The target is an iron-chelator utilization protein from Enterobacterales: MGDKLVIGGPRGSLVVPEDYAWQLYVCDESGMPALRRRLLGLRQLPARPQVAAIVTIADASYKDYLADLDGFNIEWVVGHNPAFVAERLAQVKVPAEDYFIWLTGEGAVVKSLLARFEDESIDQQLVRSQAYWHSK

Our starting design is an 80-residue minibinder: GKRSFRFSAKIKNKEGEEDGKDQIESIRIPLEKYIKANPDATKEEVLEELKEIVNPQFFEPGGPDADKIESVEINFELFQ

Predicted complex (target, then binder):
């Protein structure tokens, strides 16, 4: 028999609004289920925001996970390549206002990619990052 | 070496649907990535990483399900 782990506790809540006009998502496979849930919510909005997602995957078969969300601008990066993703993020132009940016994935990769958005012109309350796993 | 594991989860929502597939995949996928990246991790290290996987997605403020999930029960077995 294996091990049993039960996790629960106080649920602090910060509701992230869905109606930012411009939204950027960056993740690996570990973030695809959360991204899917987010995009399904955004699809239900009367006026759909401008969304871009950059998703790193080990192989092209992972694209099937988000196949029903092809109405969104999803850019796939096949293979582990944080330097390539960082280069793509350098090309991104963040609007002056009404934006949201969300980075998830492996902890060190997320930290390194976050550097693109450490800029005095960017409101850090509109940038979220979360480590979903760690390569130790 | 290549390791295998057995994994299941029960996710208790505050309200509503059995829409657990994406929530379960939110745990399984990063767990699989961790195990592949850390082939020498002990079972104790894997169990600790499971907490680091679950908390950001389900319980930390601003996560995609932070205000929707009451608890997560994981059954896990790691094989050599």

The site includes a target strand and loop running from M1 to V16, a helix carrying E29 to R37, and the tail from R128 to K136. The binder lays its first helix against the target helix and tail, reaches across the site with its second helix and following loop, and pairs its second strand with the target's strand.

Every structure and binding effect here is computed; none is measured in a laboratory. Each round makes a few swaps in the parent sequence, meaning the best design so far.

## Round 1

We begin with V54->F/G63->L/I74->F. In the binder, V54 rests on target I7, loop residue G63 grazes target R128 and Q130, and I74 pairs its backbone with target L5.

For this variant, binding probably deteriorates. Both phenylalanines pack on target I7 and L63 reaches target R37, but contacts elsewhere with target D3, G12 and Y132 disappear. The added bulk may disturb the fit, so we keep the parent.

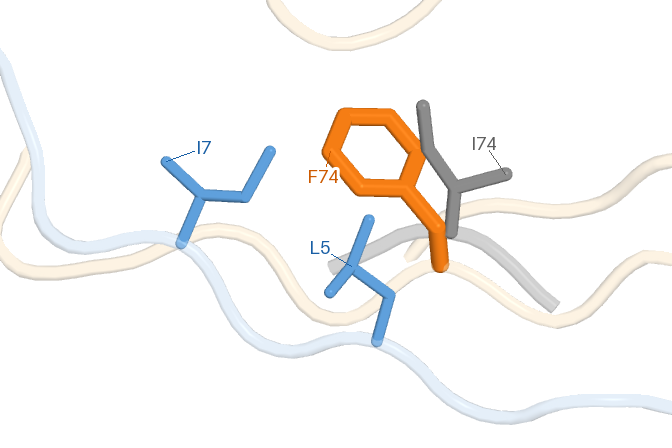
I74->F beside target L5 and I7, with the old side chain gray, the new one orange and the target's residues blue. Dashes in these pictures mark polar contacts in a single prediction; the text counts only contacts that most of the models share.

## Round 2

Next comes P30->Y/K33->N/D65->W. In the first helix, P30 sits on target S30 and W133, while K33 lies on W133 and forms a salt bridge with target E29. Loop residue D65 bridges to target R37.

The model expects binding to fall sharply. It cannot place this variant reliably, so we have no new contacts to read. Removing two charge pairs while enlarging a packed proline is a plausible cause.

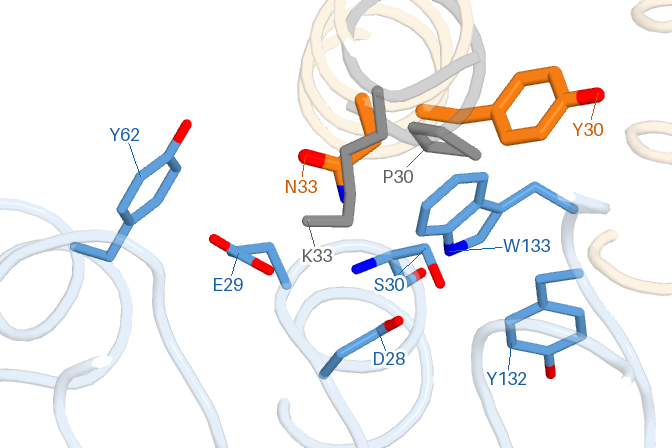
K33->N and P30->Y near target E29, S30, Y132 and W133.

## Round 3

Now take N55->A/N75->I. N55, in the second helix, only brushes target I7, and N75, in the second strand, brushes target D3 and K4.

The complex is likely no tighter or looser than the parent's. I75 packs on target G2 and K4, while A55 makes no lasting contact. Neither asparagine seems essential here, and the parent stays.

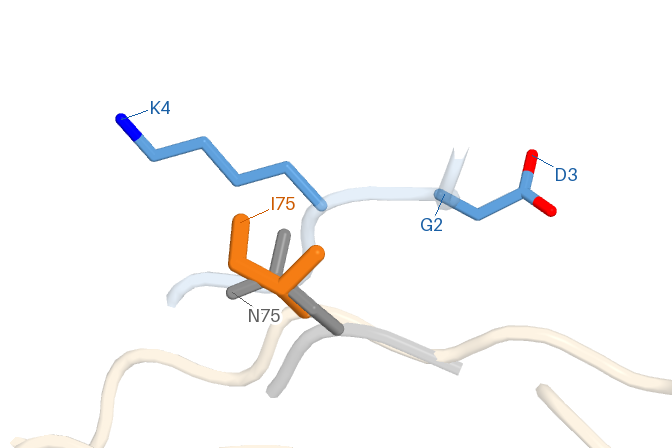
N75->I alongside target G2, D3 and K4.

## Round 4

In G63->S/S71->T, the loop glycine lies just within reach of target R128 and Q130, and the strand serine lightly touches target I7 and G8.

Binding probably improves, and both swaps are carried forward. T71 packs on target G8, binder P56 gains packing on target Q130, and S63 remains marginal. Threonine's branched side chain suits a strand and may steady this edge, though we cannot separate the two swaps.

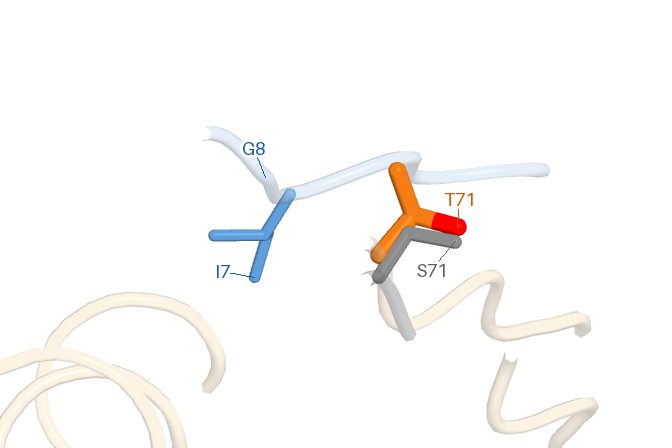
S71->T next to target I7 and G8.

## Round 5

Consider K43->N/D67->T/N75->V. K43, in the second helix, has a salt bridge with target D3; loop residue D67 hydrogen-bonds to target S13; and N75 skims the target strand.

The model expects binding to hold. N43 hydrogen-bonds to target D3, T67 packs on target V15, and V75 stays peripheral. The new contacts may roughly repay the old ones. The parent is unchanged.

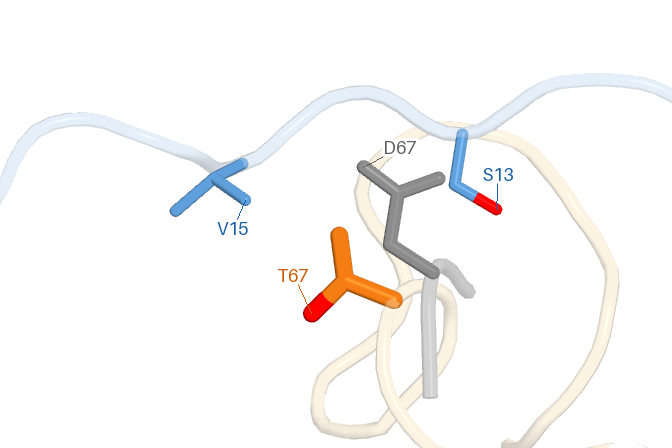
D67->T with target S13 and V15.

## Round 6

We turn to Q57->W/D67->N/I74->M. Q57, in the second helix, lies against target Y132, D67 bonds to target S13, and I74 pairs with target L5.

The complex is likely much looser than the parent's. N67 and M74 find contacts, including target L14 and I7 respectively, but W57 has no stable partner, and binder P56 loses its backbone hydrogen bond to target Q130. Tryptophan may be too large for this spot.

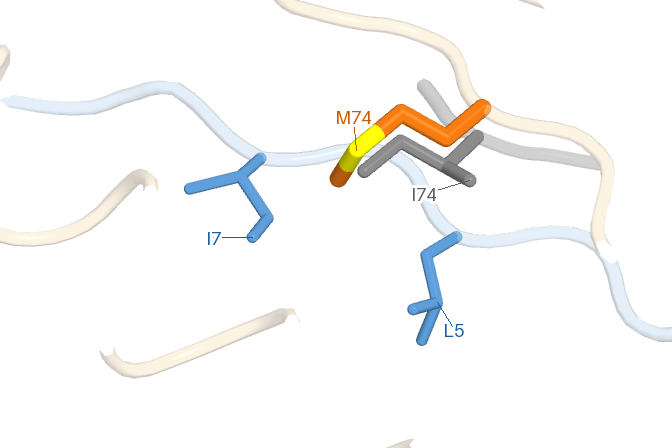
I74->M beside target L5 and I7.

## Round 7

Here we have E49->N/E70->S/V72->Y. E49, in the second helix, hydrogen-bonds to the backbone of target H134. E70 and V72 pair their backbones with target G9 and I7.

Binding probably deteriorates badly. The strand pairing survives and Y72 packs on target G9 and P10, but N49 loses its bond, as does binder P56 with target Q130. Asparagine may be too short, and the tyrosine may push the binder out of position.

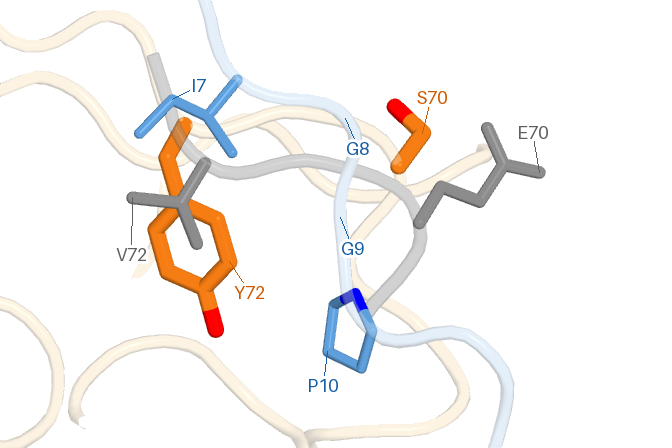
V72->Y and E70->S along target I7 through P10.

## Round 8

The pair Q57->E/N75->Q replaces the glutamine on target Y132 and the asparagine near target D3 and K4.

The model expects a steep fall in binding. Yet E57 adds a salt bridge to target R37 and a hydrogen bond to Y132, and Q75 packs on K4. Meanwhile, binder P56, P61 and G62 lose backbone bonds to target Q130, R128 and L14. The new charge pair may come at the expense of the loop's seating.

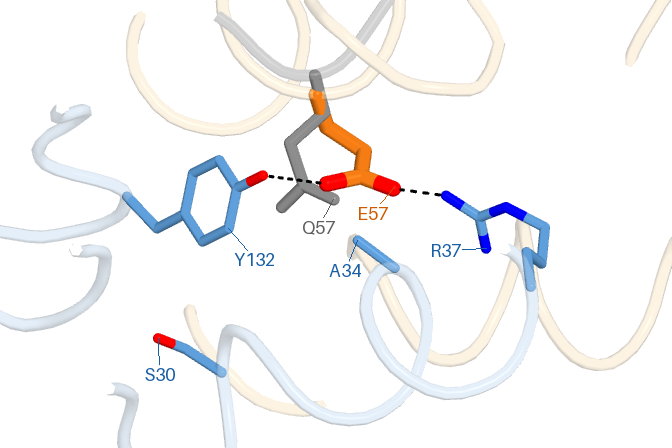
Q57->E among target S30, A34, R37 and Y132.

## Round 9

Now K51->E/E70->G. K51, in the second helix, packs on target L5 and I7, and E70 pairs with target G9.

The complex is likely tighter, so this becomes the parent. E51 keeps the same packing, while G70 gives up its backbone pairing. Binder E49 gains a second hydrogen bond to target H134 and D67 reaches target V15, but D22 loses several contacts. These changes do not clearly explain the gain.

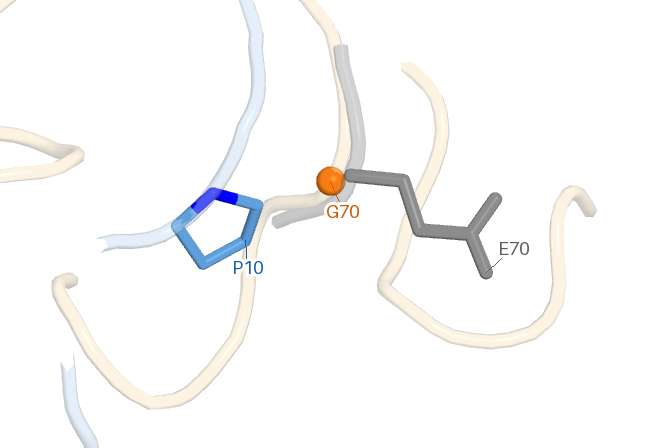
E70->G near target P10.

## Round 10

With I69->Y/E77->D, we change a loop residue grazing target P10 and a strand residue resting on target M1 and G2.

Binding probably weakens greatly. Y69 still hardly meets the target, and D77 trades its packing for a hydrogen bond to the G2 backbone. Farther off, binder D22 and E49 lose bonds to target R37 and H134, suggesting a wider shift.

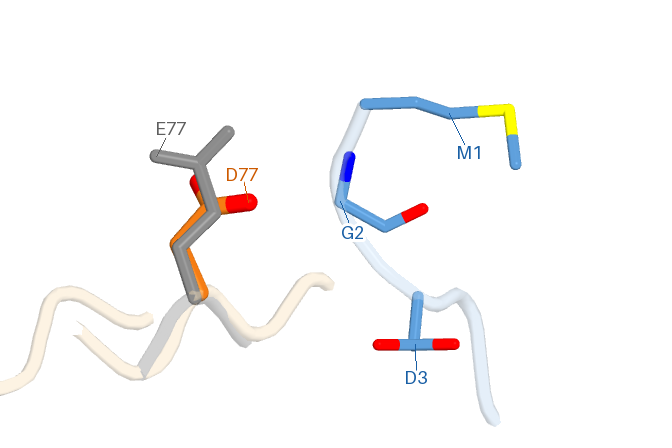
E77->D beside target M1, G2 and D3.

## Round 11

Next is D22->S/P61->T. In the first helix, the D22 backbone bonds to target R37. Loop residue P61 packs on target R11 and bonds through its backbone to target R128.

The model expects binding to stay level, and the parent stands. S22 adds a hydrogen bond and packing with R37, and T61 engages target G12 and L14, while binder G62 loses its bond to L14. Gains and losses may cancel.

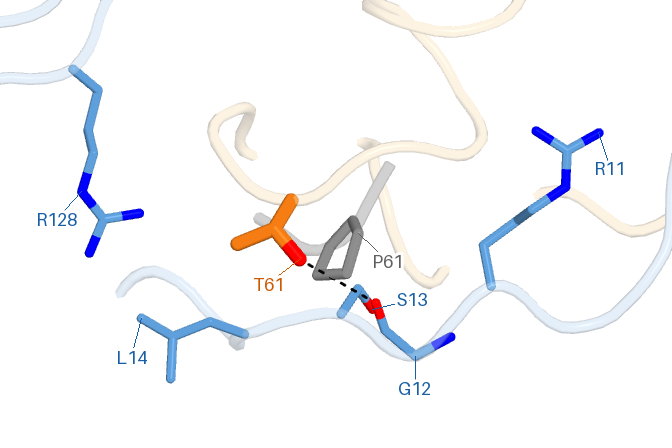
P61->T with target R11 through L14, and R128.

## Round 12

Take G20->A/P56->V/Q57->M. Loop residue G20 has no regular target contact. P56 packs on target Q130 and Y132, with a backbone bond to Q130, and Q57 rests on Y132.

The complex is likely tighter than the parent's, and we carry all three swaps forward. A20 stays clear of the target, while V56 and M57 preserve the old contacts. Binder D22 regains contacts with target R36, R37 and Y65, although E73 loses target K4. Flexible, nonpolar methionine may suit the tyrosine ring, but no swap is tested alone.

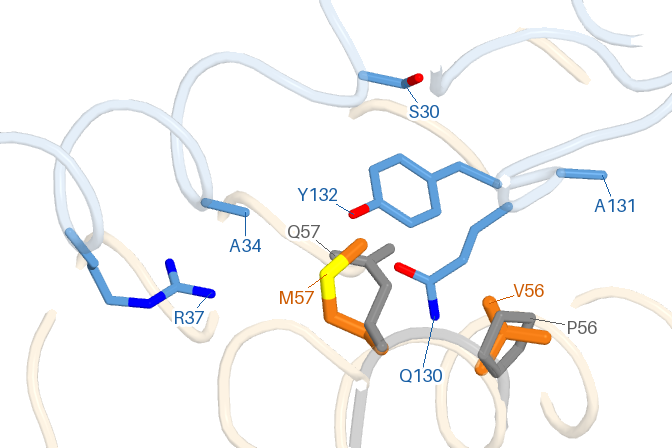
P56->V and Q57->M near target R37, Q130 and Y132.

## Round 13

We come to K14->M/L47->F/F59->V. Loop residue K14 grazes target P10. In the second helix, L47 packs on target D3, while F59 covers target I7, G8 and P10 and pairs with the R11 backbone.

Binding probably suffers heavily. M14 loses touch and F47 adds target L5, but V59 retains none of the phenylalanine's contacts. Backbone bonds to target Q130 and L14 also go. Valine is probably too small to fill the ring's place.

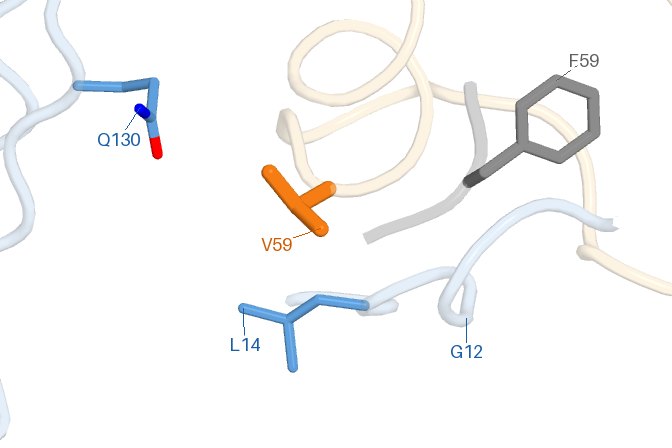
F59->V with target G12, L14 and Q130, the old binder overlaid on the new pose.

## Round 14

In D40->T/F58->W, loop residue D40 has no steady target partner, and F58, in the second helix, only brushes target R37.

The model expects binding to drop a long way. Neither new residue holds a target contact, yet binder E49, V56 and D67 lose contacts with target H134, Q130 and S13. The effect seems indirect, perhaps through the binder's own packing.

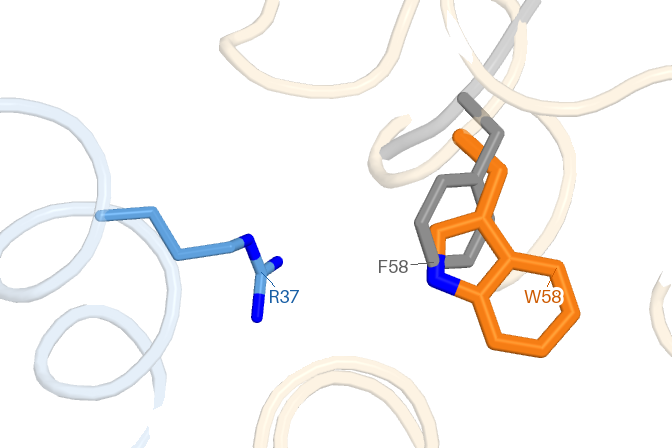
F58->W near target R37.

## Round 15

Now A37->S/F59->Y/D65->E. A37, in the first helix, packs on target W133 and S135, F59 sits over target I7, G8 and P10, and D65 bridges to target R37.

The complex is likely far looser. S37 keeps only W133, and E65 retains the bridge. Y59 hydrogen-bonds to the I7 backbone but loses P10 and the backbone pairing with target R11. The added hydroxyl may pull the ring out of place.

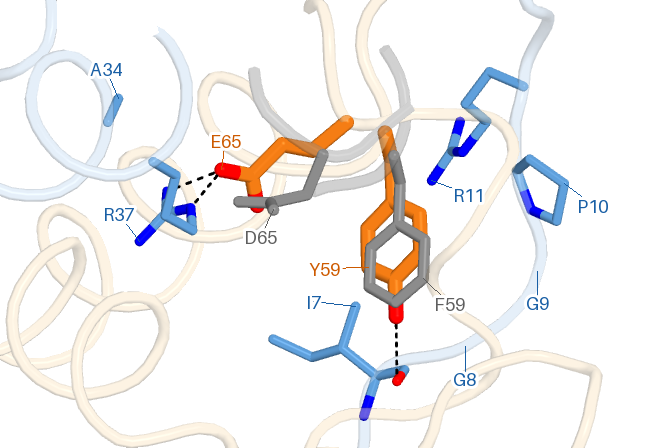
F59->Y and D65->E with target I7 through R11, A34 and R37.

## Round 16

Consider L47->E/I53->A/A66->M. L47 rests on target D3, its helix neighbor I53 grazes target Y132, and loop residue A66 grazes target L14 and V15.

Binding probably worsens substantially. E47 and A53 lose contact, M66 only skims target P10 through G12, and binder E49 loses both bonds to target H134. Glutamate may be repelled by D3, and alanine may leave the helix poorly supported.

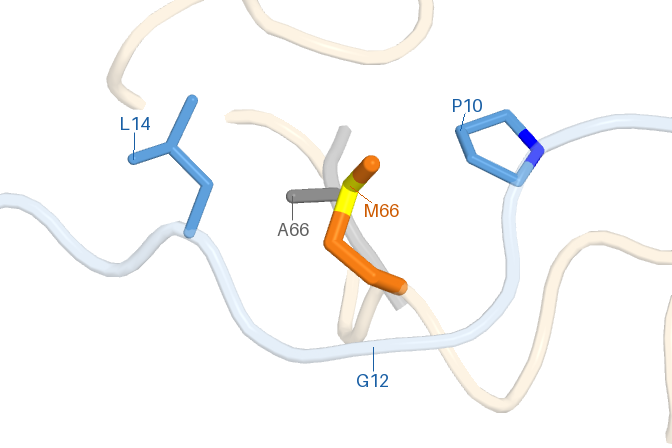
A66->M with target P10, G12 and L14, the old binder overlaid on the new pose.

## Round 17

Q23->E/S26->Y/P30->R all lie in the first helix. Q23 packs on target R37, S26 hydrogen-bonds to it, and P30 nestles against target S30, Y132 and W133.

The model expects binding to plunge, and it finds no trustworthy arrangement for the complex. As in round 2, a large residue replaces P30, which suggests crowding, though Y26 could contribute too.

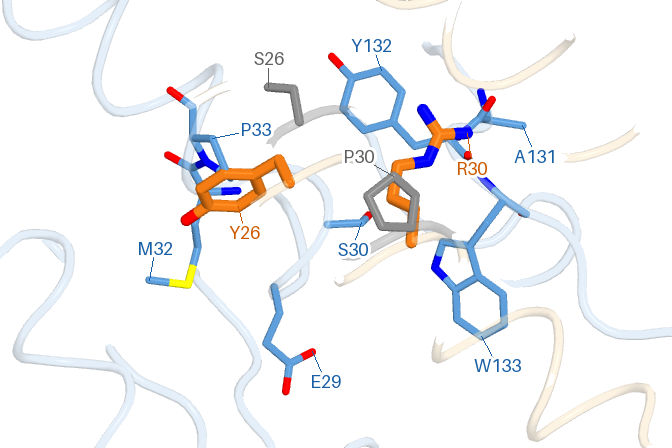
S26->Y and P30->R near target E29, S30, P33, Y132 and W133, with the variant laid onto the earlier design's pose.

## Round 18

In Y34->H/G62->A, the first-helix tyrosine lightly touches target W133 and H134, and the loop glycine pairs its backbone with target L14.

The complex is likely looser, so the parent remains. H34 bonds to the backbone of target H134, but binder E49 loses both its bonds there. The L14 pairing passes from position 62 to binder P61. Histidine may displace E49, and alanine may reshape the loop.

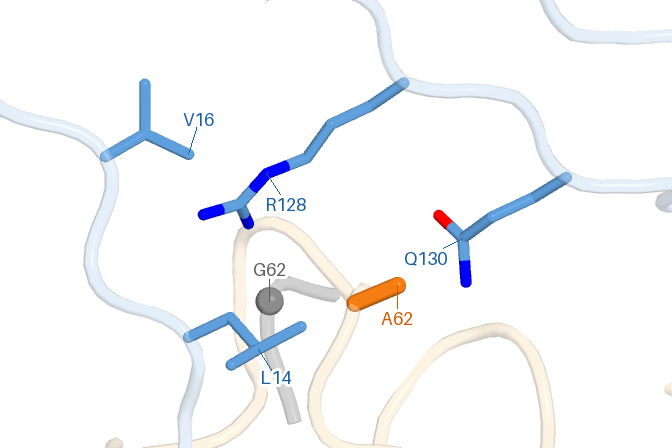
G62->A among target L14, V16, R128 and Q130.

## What the target wants

The best design is the one from round 12: GKRSFRFSAKIKNKEGEEDAKDQIESIRIPLEKYIKANPDATKEEVLEELEEIVNVMFFEPGSPDADKIGTVEINFELFQ

It carries G20->A/K51->E/P56->V/Q57->M/G63->S/E70->G/S71->T. Its interface is modelled with confidence, and it is predicted to bind far better than the start.

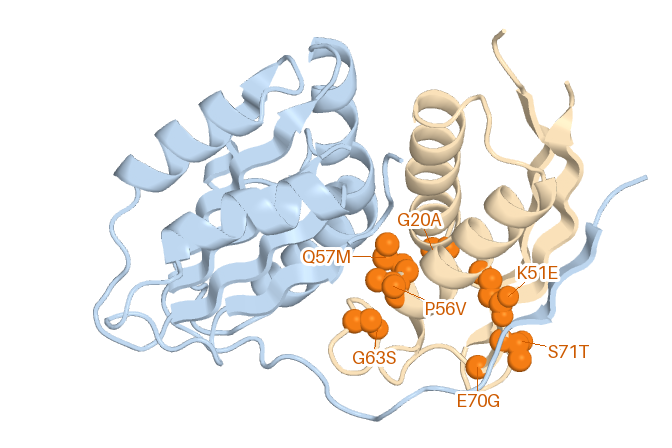
The whole final complex, target pale blue and binder pale orange, with side chains that differ from the start shown as orange spheres.

Because the swaps come in groups, advice about single positions is inference. The predictions favor a binder strand whose V72, I74 and F76 pair with target I7, L5 and D3, with phenylalanine at binder position 59 covering target I7, G8 and P10. They also favor compact residues at 30 and 37 against target W133, nonpolar V56 and M57 against target Y132, and glycine at 62 beside target L14.

Around that packing, the favored design places acidic D22 and D65 by target R36 and R37, K33 by target E29, and E49 by target H134. Binder positions 22, 43 and 75 appear to allow some variation.

The predictions discourage bulk at binder positions 30, 58 and 72, tryptophan or glutamate at 57, and valine or tyrosine at 59. Above all, they favor preserving the backbone bond from binder position 56 to target Q130: every variant seen to lose it is predicted to bind far worse, whatever contacts it gains.